# Antibody Fv substitutions against a clostridial sporulation protein

The binder covered a surface of the target, a sporulation protein from Clostridia, formed by two stretches of strand rich in aromatic and aliphatic side chains, together with neighbouring loops. All structures and binding effects described here were computed, and none was measured.

Target sequence: MSVSERFMTAMELPGDLSCKAPIITITGPSQVQIENYKSILSYTSEKLIVVTCQGRVILQGKNLEIFHYTTWEMEIKGQILSVMLERV

Starting Fv: VH: QVQLVQSGAEVKKPGSSVKVSCKASGGTFIVTTDSWVRQAPGQGLEYLGEVFLSSGRANYNKKFKGRVTITADKSTSTAYMELSSLRSEDTAVYYCARDVLRENEPASPMEYWGQGTMVTVSS VL: DVVMTQSPLSLPVTLGQPASISCRSSQSLLYDDDISLLNWFQQRPGQSPRRLIYKASNRSSGVPDRFSGSGSGTDFTLKISRVEAEDVGVYYCMQDLHRPYTFGQGTKLEIK

Folding the sequences together gives this model.
């Protein structure tokens, strides 16, 4: 495969390769902060799915609560059992 | 459609406190934030702070820290703003404004506004 | 605090003509790539504010398409392509990137 074929294939991709990666900070078993999120996909006391430009962040736990949020960051509290990064 | 209804106008003496309520109805929401903004007569808009209805976490404009308390009762979808040690400069219309974090939509601020509550501080 | 500066402060416009309102912030409002956290509000006489635009260029639900927002970073513009009588009021920009959130001083639009 030539260099020009790879370059042209990359140019045909959606133009959001410059998006900010999510930053996920886990503090003990009870707190997660997610920066650079886009939206949420679903939210229950056992599961929160957060959409980012690089895929989904899936939190599983008990008594999960979005403690606060802004247009670009959120803080989740509860009993955090897992945090999974899923590419879409 | 979400509707925000605020408590009625109040006339207060300097040094007293006022507590304004903001009740929402309508819509299905996952997480909601109540912001408070005031407008003195003939002047612009000024942000006071906010509360996240589900958690009760509040953030305040430092200009009003120590005098403003913003609280929430998520069971009734009602937010409250209390301003203490009132001065004549606090005469203003006080608005609540809410945004909702919805599935599959980006967050955005102050989507819905209450009708405003006039607070007059005079001796 | 981020200072939001609007111009003009008073804007008389003939019905059917375009109007343009400028907002400048003392700090960048760029959050991510091309997304700026700048909002526009309209306050008609005797009414509560109404959000027109969020994230610099997105119209809120129910806002006529004659309203448009543009700009990035520190310089933003609200445009009304054809001013109607119901557009009379005061227009405010607001930033929501840096706490505390701050408003511009307002632009009063009047029909001359």
């Amino acid at each position: 495969m030539s260099v020009s074929e790879r370059f042209m294939t990359a140019m045909e991709l959606p133009g959001d390769l410059s998006c900010k990666a999510p930053i996920i900070t886990i503090t003990g078993p009870s707190q997660v902060q997610i920066e650079n999120y886009k939206s949420i996909l679903s939210y229950t006391s056992e599961k929160l799915i957060v959409v980012t430009c690089q895929g989904r962040v899936i939190l599983q736990g008990k008594n999960l609560e979005i403690f606060h949020y802004t247009t670009w960051e959120m803080e989740i509290k509860g009993q955090i059992l897992s945090v999974m990064l899923e590419r879409v | 459609q979400v509707q925000l209804v605020q408590s009625g106008a109040e006339v207060k003496k300097p040094g007293s406190s006022v507590k304004v309520s903001c009740k929402a109805s309508g819509g299905t929401f996952i997480v909601t934030t109540d912001s408070w903004v005031r407008q003195a007569p003939g002047q612009g808009l000024e942000y006071l702070g906010e509360v996240f209805l589900s958690s009760g976490r509040a953030n305040y404009n430092k200009k009003f820290k120590g005098r403003v308390t913003i609280t929430a009762d998520k069971s009734t979808s009602t937010a409250y703003m209390e301003l203490s040690s009132l001065r004549s400069e606090d005469t203003a219309v006080y608005y609540c404004a809410r945004d909702v974090l919805r599935e599959n939509e980006p967050a955005s601020p102050m989507e819905y506004w209450g009708q405003g509550t006039m607070v007059t501080v005079s001796s | 605090d981020v200072v939001m500066t609007q111009s003009p402060l008073s804007l008389p416009v003939t019905l059917g003509q375009p109007a343009s309102i400028s907002c400048r912030s003392s700090q960048s409002l760029l959050y991510d790539d091309d997304i700026s956290l700048l909002n526009w509000f309209q306050q008609r006489p005797g009414q509560s504010p109404r959000r027109l635009i969020y994230k610099a260029s997105n119209r809120s639900s129910g806002v006529p398409d004659r309203f448009s927002g543009s700009g990035s970073g520190t310089d933003f513009t609200l445009k009304i392509s054809r001013v109607e009588a119901e557009d009379v009021g005061v227009y405010y920009c607001m930033q929501d990137l840096h706490r505390p959130y701050t408003f511009g001083q307002g632009t009063k639009l009047e029909i001359k």

Numbering is sequential along each chain. Binder residues carry VH or VL, and unprefixed residues belong to the target. At the start, VH lay across the strands K38–Y43 and E65–Y69, while VL met the loop residues K20, T71 and W72. Each round was built on and compared with the template, the best design up to that point.

## Round 1: VH R57Y + VL D34S

This pair was predicted to strengthen binding and became the template. In CDR-H2, VH Y57 still lay against F67 and H68 but gave up the arginine's hydrogen bond to H68 and salt bridge to E75. In CDR-L1, VL S34 hydrogen-bonded to S18, where the aspartate had no stable contact, and VL L37 reached W72. Either aromatic packing or the new hydrogen bond could have been responsible.

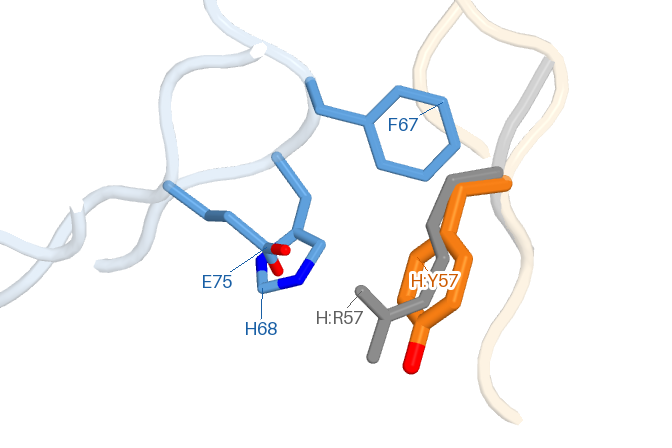
VH R57Y beside F67, H68 and E75, with the old side chain gray, the new one orange and target residues blue. Dashes in these pictures mark polar contacts in a single prediction; some don't hold up in repeat predictions, and the text doesn't count them.

## Round 2: VH E103Y

VH E103Y brought a predicted gain and was carried forward. The CDR-H3 glutamate had rested against I40, L41 and S42. Tyrosine kept those contacts, extended to Y43 and hydrogen-bonded to its backbone. A ring with a polar tip probably suited this largely hydrophobic strand better than a carboxylate did.

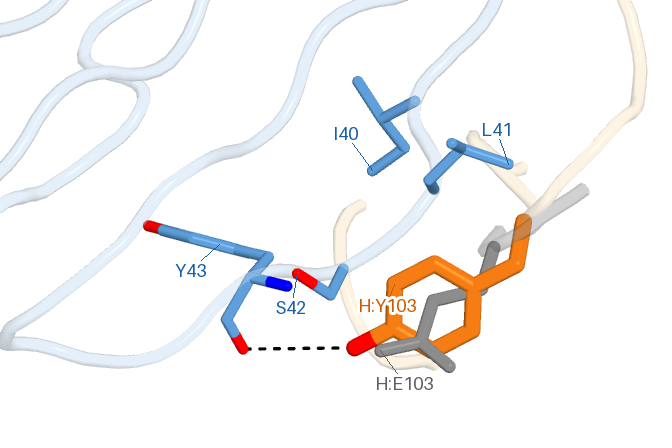
VH E103Y with I40, L41, S42 and Y43.

## Round 3: VH S54I + VH S55V

A large predicted loss followed, and the template stayed. In CDR-H2, VH S54 had hydrogen-bonded to E65. VH S55 had bonded to E65 through its own backbone, and to the backbone of F67 while nestling against that residue. The variant could not be placed reliably, so any disruption by the branched, nonpolar replacements remained an inference.

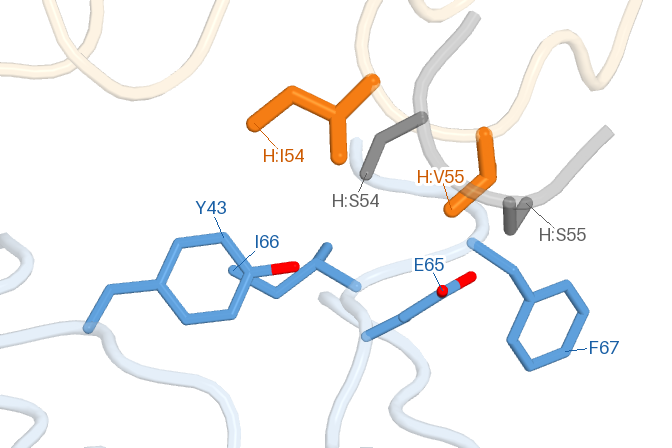
VH S54I + VH S55V near Y43, E65, I66 and F67.

## Round 4: VH S55T + VH Y57R

These substitutions were predicted to weaken binding greatly and were dropped. VH T55 touched F67 but made neither of the serine's hydrogen bonds, perhaps because its extra methyl disturbed their geometry. VH R57 recovered the E75 salt bridge and kept H68 but left F67. Elsewhere, VH T33 lost its bond to Y69.

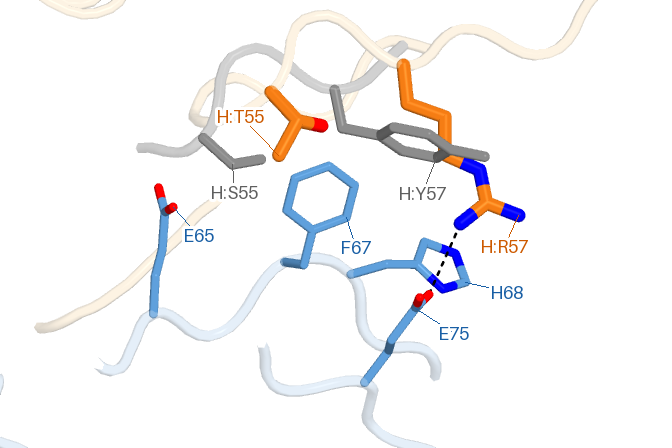
VH S55T + VH Y57R with E65, F67, H68 and E75.

## Round 5: VH F52Y + VH A107V

Predicted binding was essentially unchanged, so the template stood. VH Y52 in CDR-H2 preserved packing with H68 and Y69 and added a hydrogen bond to the Y69 backbone. VH V107 in CDR-H3 reached T71 as well as Y69, and the VH T33 backbone bonded to Y69. The extra contacts brought no evident benefit.

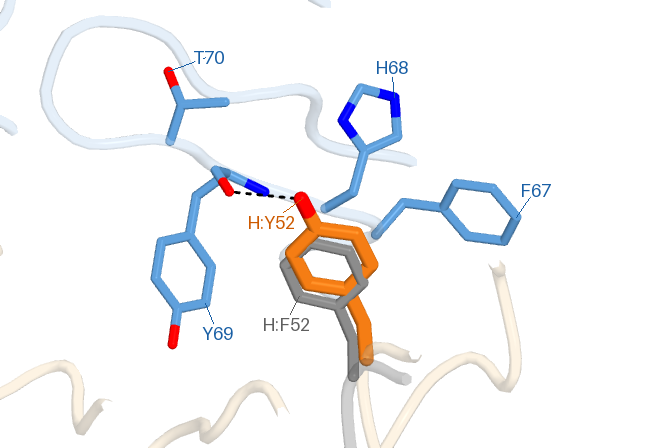
VH F52Y beside F67, H68, Y69 and T70.

## Round 6: VH S55G + VL D96N

The pair produced a large predicted loss and was discarded. VH G55 only grazed E65 and F67, and VL N96 in CDR-L3 lacked the aspartate's hydrogen bond to T71. New contacts from VH S54 to E65 and the I66 backbone did not compensate. Glycine may have loosened CDR-H2 as well as removing a hydroxyl.

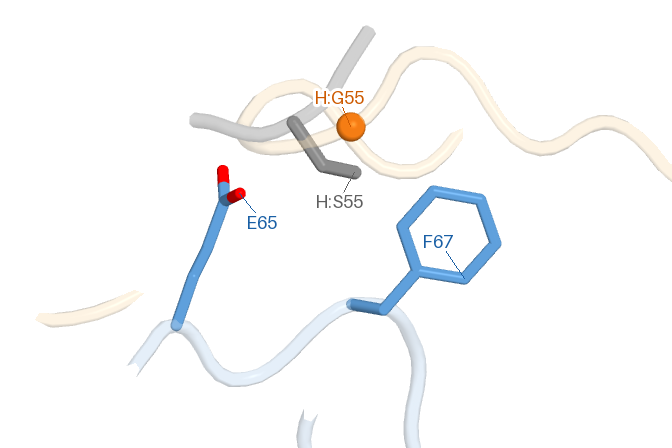
VH S55G with E65 and F67.

## Round 7: VH Y57T + VH Y103L

Replacing both tyrosines was predicted to weaken binding, and the template kept them. VH T57 left H68 and scarcely reached F67. VH L103 retained I40 and S42 but lost L41 and Y43. VH A107 gained T71, while VH T33 lost its Y69 bond. The smaller side chains probably covered both strands less well.

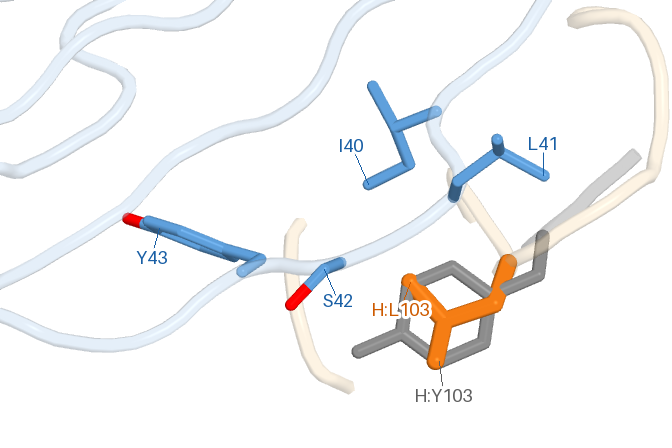
VH Y103L against I40, L41, S42 and Y43.

## Round 8: VH T32Y + VL D96L

The result was a predicted loss, and neither substitution was kept. VH Y32 in CDR-H1 stayed at the fringe of Y69, like the threonine. Nonpolar VL L96 could not replace the hydrogen bond to T71, and VH D99 lost its bond and packing with Y69. Either substitution could have caused the decline.

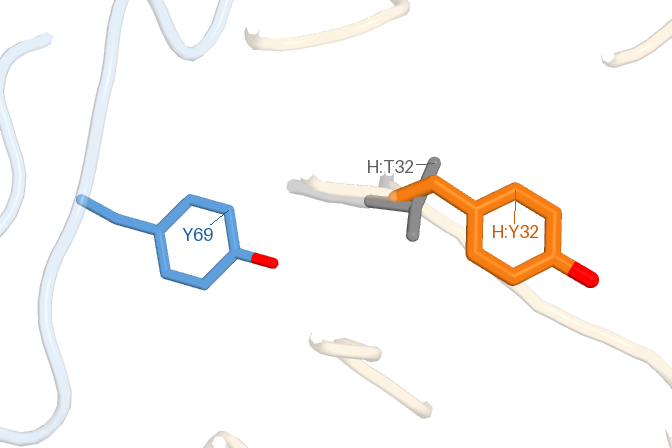
VH T32Y near Y69.

## Round 9: VH A107P + VL D32N

This combination left predicted binding about level and was not adopted. VH P107 added Y37 and T71 to the alanine's contact with Y69. VL N32 in CDR-L1 stayed against K20 and added a backbone hydrogen bond to it. Loss of the bond from VH T33 to Y69 may have offset these additions.

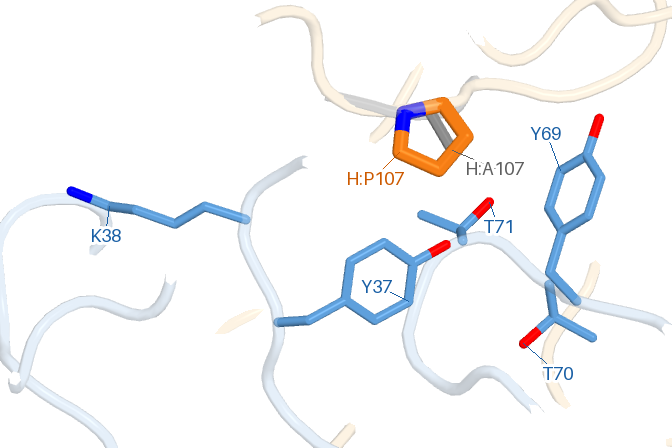
VH A107P among Y37, K38, Y69, T70 and T71.

## Round 10: VH S55L + VL R99N

Binding was predicted to weaken sharply, leaving the template in place. No dependable model of the complex emerged. VL R99 in CDR-L3 had merely brushed T70, so removing VH S55, with its bonds to E65 and F67, seemed the likelier cause.

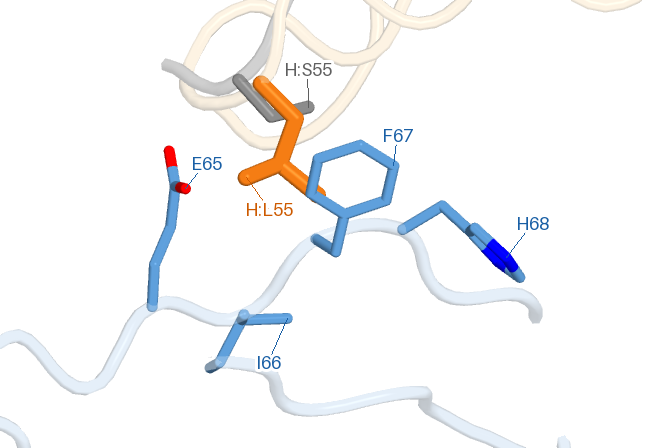
VH S55L, laid onto the template's pose, with E65, I66, F67 and H68.

## Round 11: VL L37D

VL L37D made no appreciable difference to predicted binding and was set aside. The CDR-L1 leucine had leaned on T71 and W72, whereas aspartate kept only T71 and hydrogen-bonded to it. VL D33 gained S18, but VL D96 lost its T71 bond, VL L97 left W72, and VH D99 stopped packing against Y69. The exchanges apparently balanced.

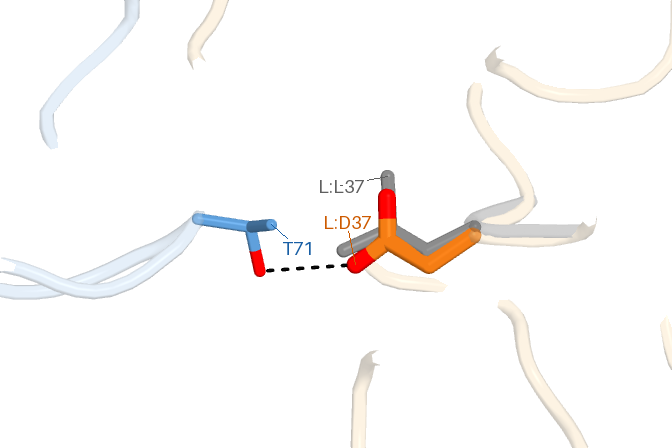
VL L37D beside T71, with the old binder laid onto the new pose.

## Round 12: VH S55W + VL D33Q

A large predicted loss kept this pair out of the template. VH W55 contacted E65, F67 and K77 and hydrogen-bonded to E65, but the serine's backbone-mediated bonds disappeared, as did the bond from VH D99 to Y69. VL position 33 had no lasting contact before or after, which pointed toward the bulky tryptophan.

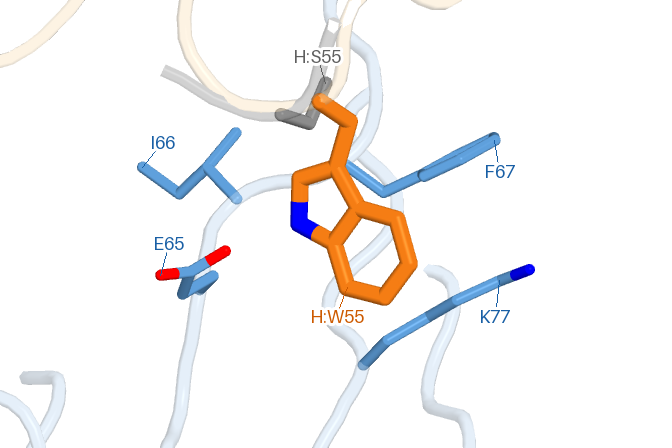
VH S55W with E65, I66, F67 and K77.

## Round 13: VL S34R + VL D96K

Predicted binding held roughly steady, and the template was retained. VL R34 settled against S18, which the serine only skimmed in this template. VL K96 lost the T71 bond, VH D99 disengaged from Y69, and the VH V31 backbone bonded to Y69. The T71 bond therefore appeared dispensable, at least in this combination.

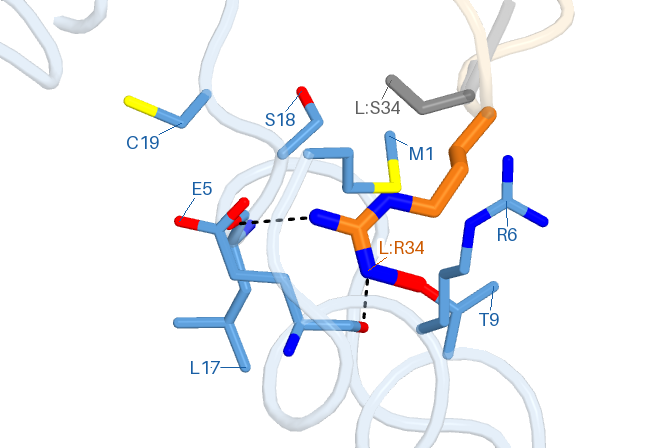
VL S34R near L17, S18 and C19, with the old binder laid onto the new pose.

## Round 14: VH S54H + VH E105Q

The predicted effect was neutral, and the pair was not carried forward. VH H54 gave up the serine's hydrogen bond to E65, while VH Q105 in CDR-H3 stayed as marginal to K38 and S39 as the glutamate. This tolerance suggested that VH S54 mattered less than its neighbour.

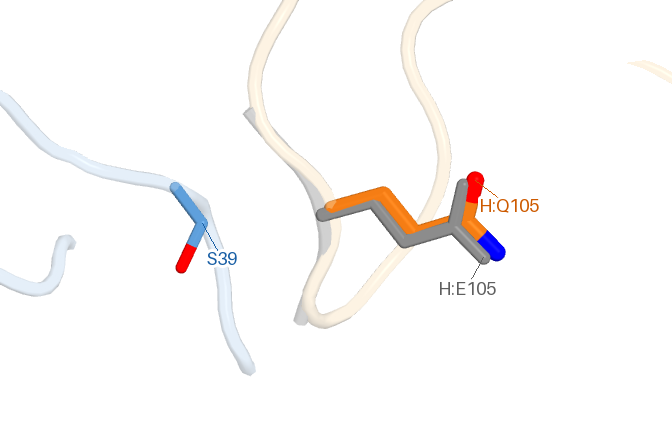
VH E105Q near S39.

## Round 15: VH Y103A + VL L37R

Together these were predicted to weaken binding markedly, so the template stayed. VH A103 held only L41, losing I40, S42 and Y43. VL R37 kept T71 and W72 and added hydrogen bonds to T71, and VH A107 gained Y37 and T71. Losing the tyrosine probably outweighed these additions, although the arginine may have carried its own cost.

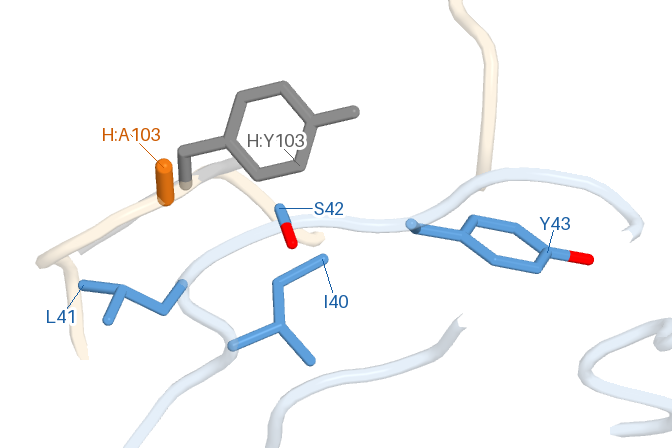
VH Y103A with I40, L41, S42 and Y43.

## Round 16: VH T33S + VH D99N

This pair gave a large predicted gain and became the template. VH T33 in CDR-H1 and VH D99 in CDR-H3 had both hydrogen-bonded to Y69, yet their replacements hardly met it, and VH V31 lost Y43. The contacts did not explain the gain. Neutralising the aspartate may have lowered the cost of shedding water, but neither substitution was tried alone.

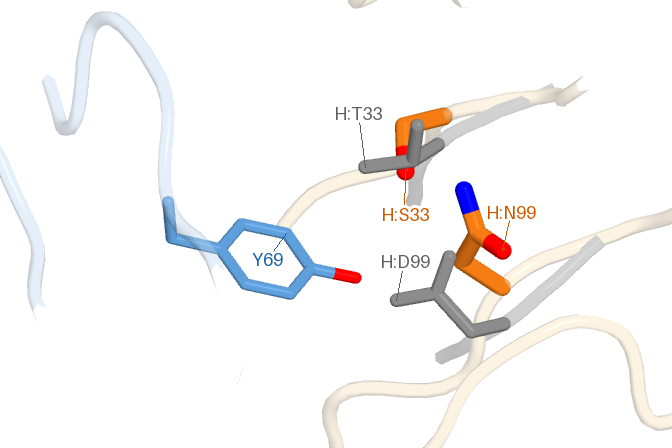
VH T33S + VH D99N beside Y69.

## The best design: VH T33S + VH R57Y + VH D99N + VH E103Y + VL D34S

The round 16 design ranked best overall. It had a confidently modelled interface and was predicted to bind far more strongly than the start.

Final Fv: VH: QVQLVQSGAEVKKPGSSVKVSCKASGGTFIVTSDSWVRQAPGQGLEYLGEVFLSSGYANYNKKFKGRVTITADKSTSTAYMELSSLRSEDTAVYYCARNVLRYNEPASPMEYWGQGTMVTVSS VL: DVVMTQSPLSLPVTLGQPASISCRSSQSLLYDDSISLLNWFQQRPGQSPRRLIYKASNRSSGVPDRFSGSGSGTDFTLKISRVEAEDVGVYYCMQDLHRPYTFGQGTKLEIK

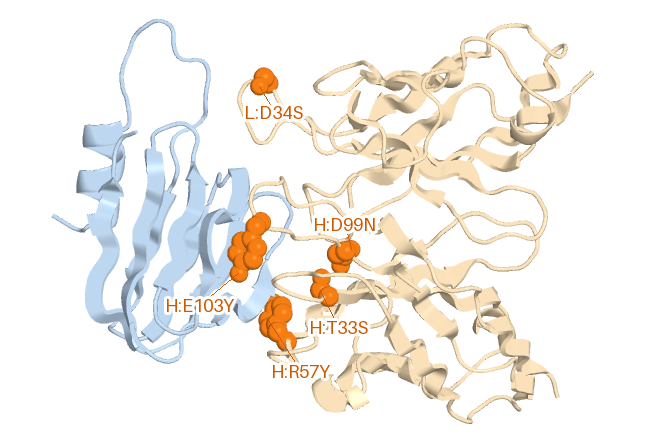
The whole final complex, with the target pale blue, the binder pale orange and side chains that differ from the start as orange spheres.

## What this target wants from a binder

The predictions favored aromatic cover of both strands: tyrosine at VH 103 along I40–Y43, the only gain traced to a single substitution, and, less certainly, tyrosine at VH 57 against F67 and H68. Hydrophobic VH I30, V31, F52 and L101 supplied further packing, VH N104 paired its backbone with that of I40, and VL Y31, L37 and L97 gathered around W72.

They also favored a small, hydrogen-bonding serine at VH 55, beside E65 and F67. Every variant replacing it suffered a large predicted loss, although each carried a second substitution. Near Y69, the neutral polar pair VH S33 and VH N99 was preferred.

The predictions argued against replacing VH S55, shrinking VH Y103, or adding contacts for their own sake, since fuller packing at VH 107 and extra hydrogen bonds to T71 came with no predicted gain.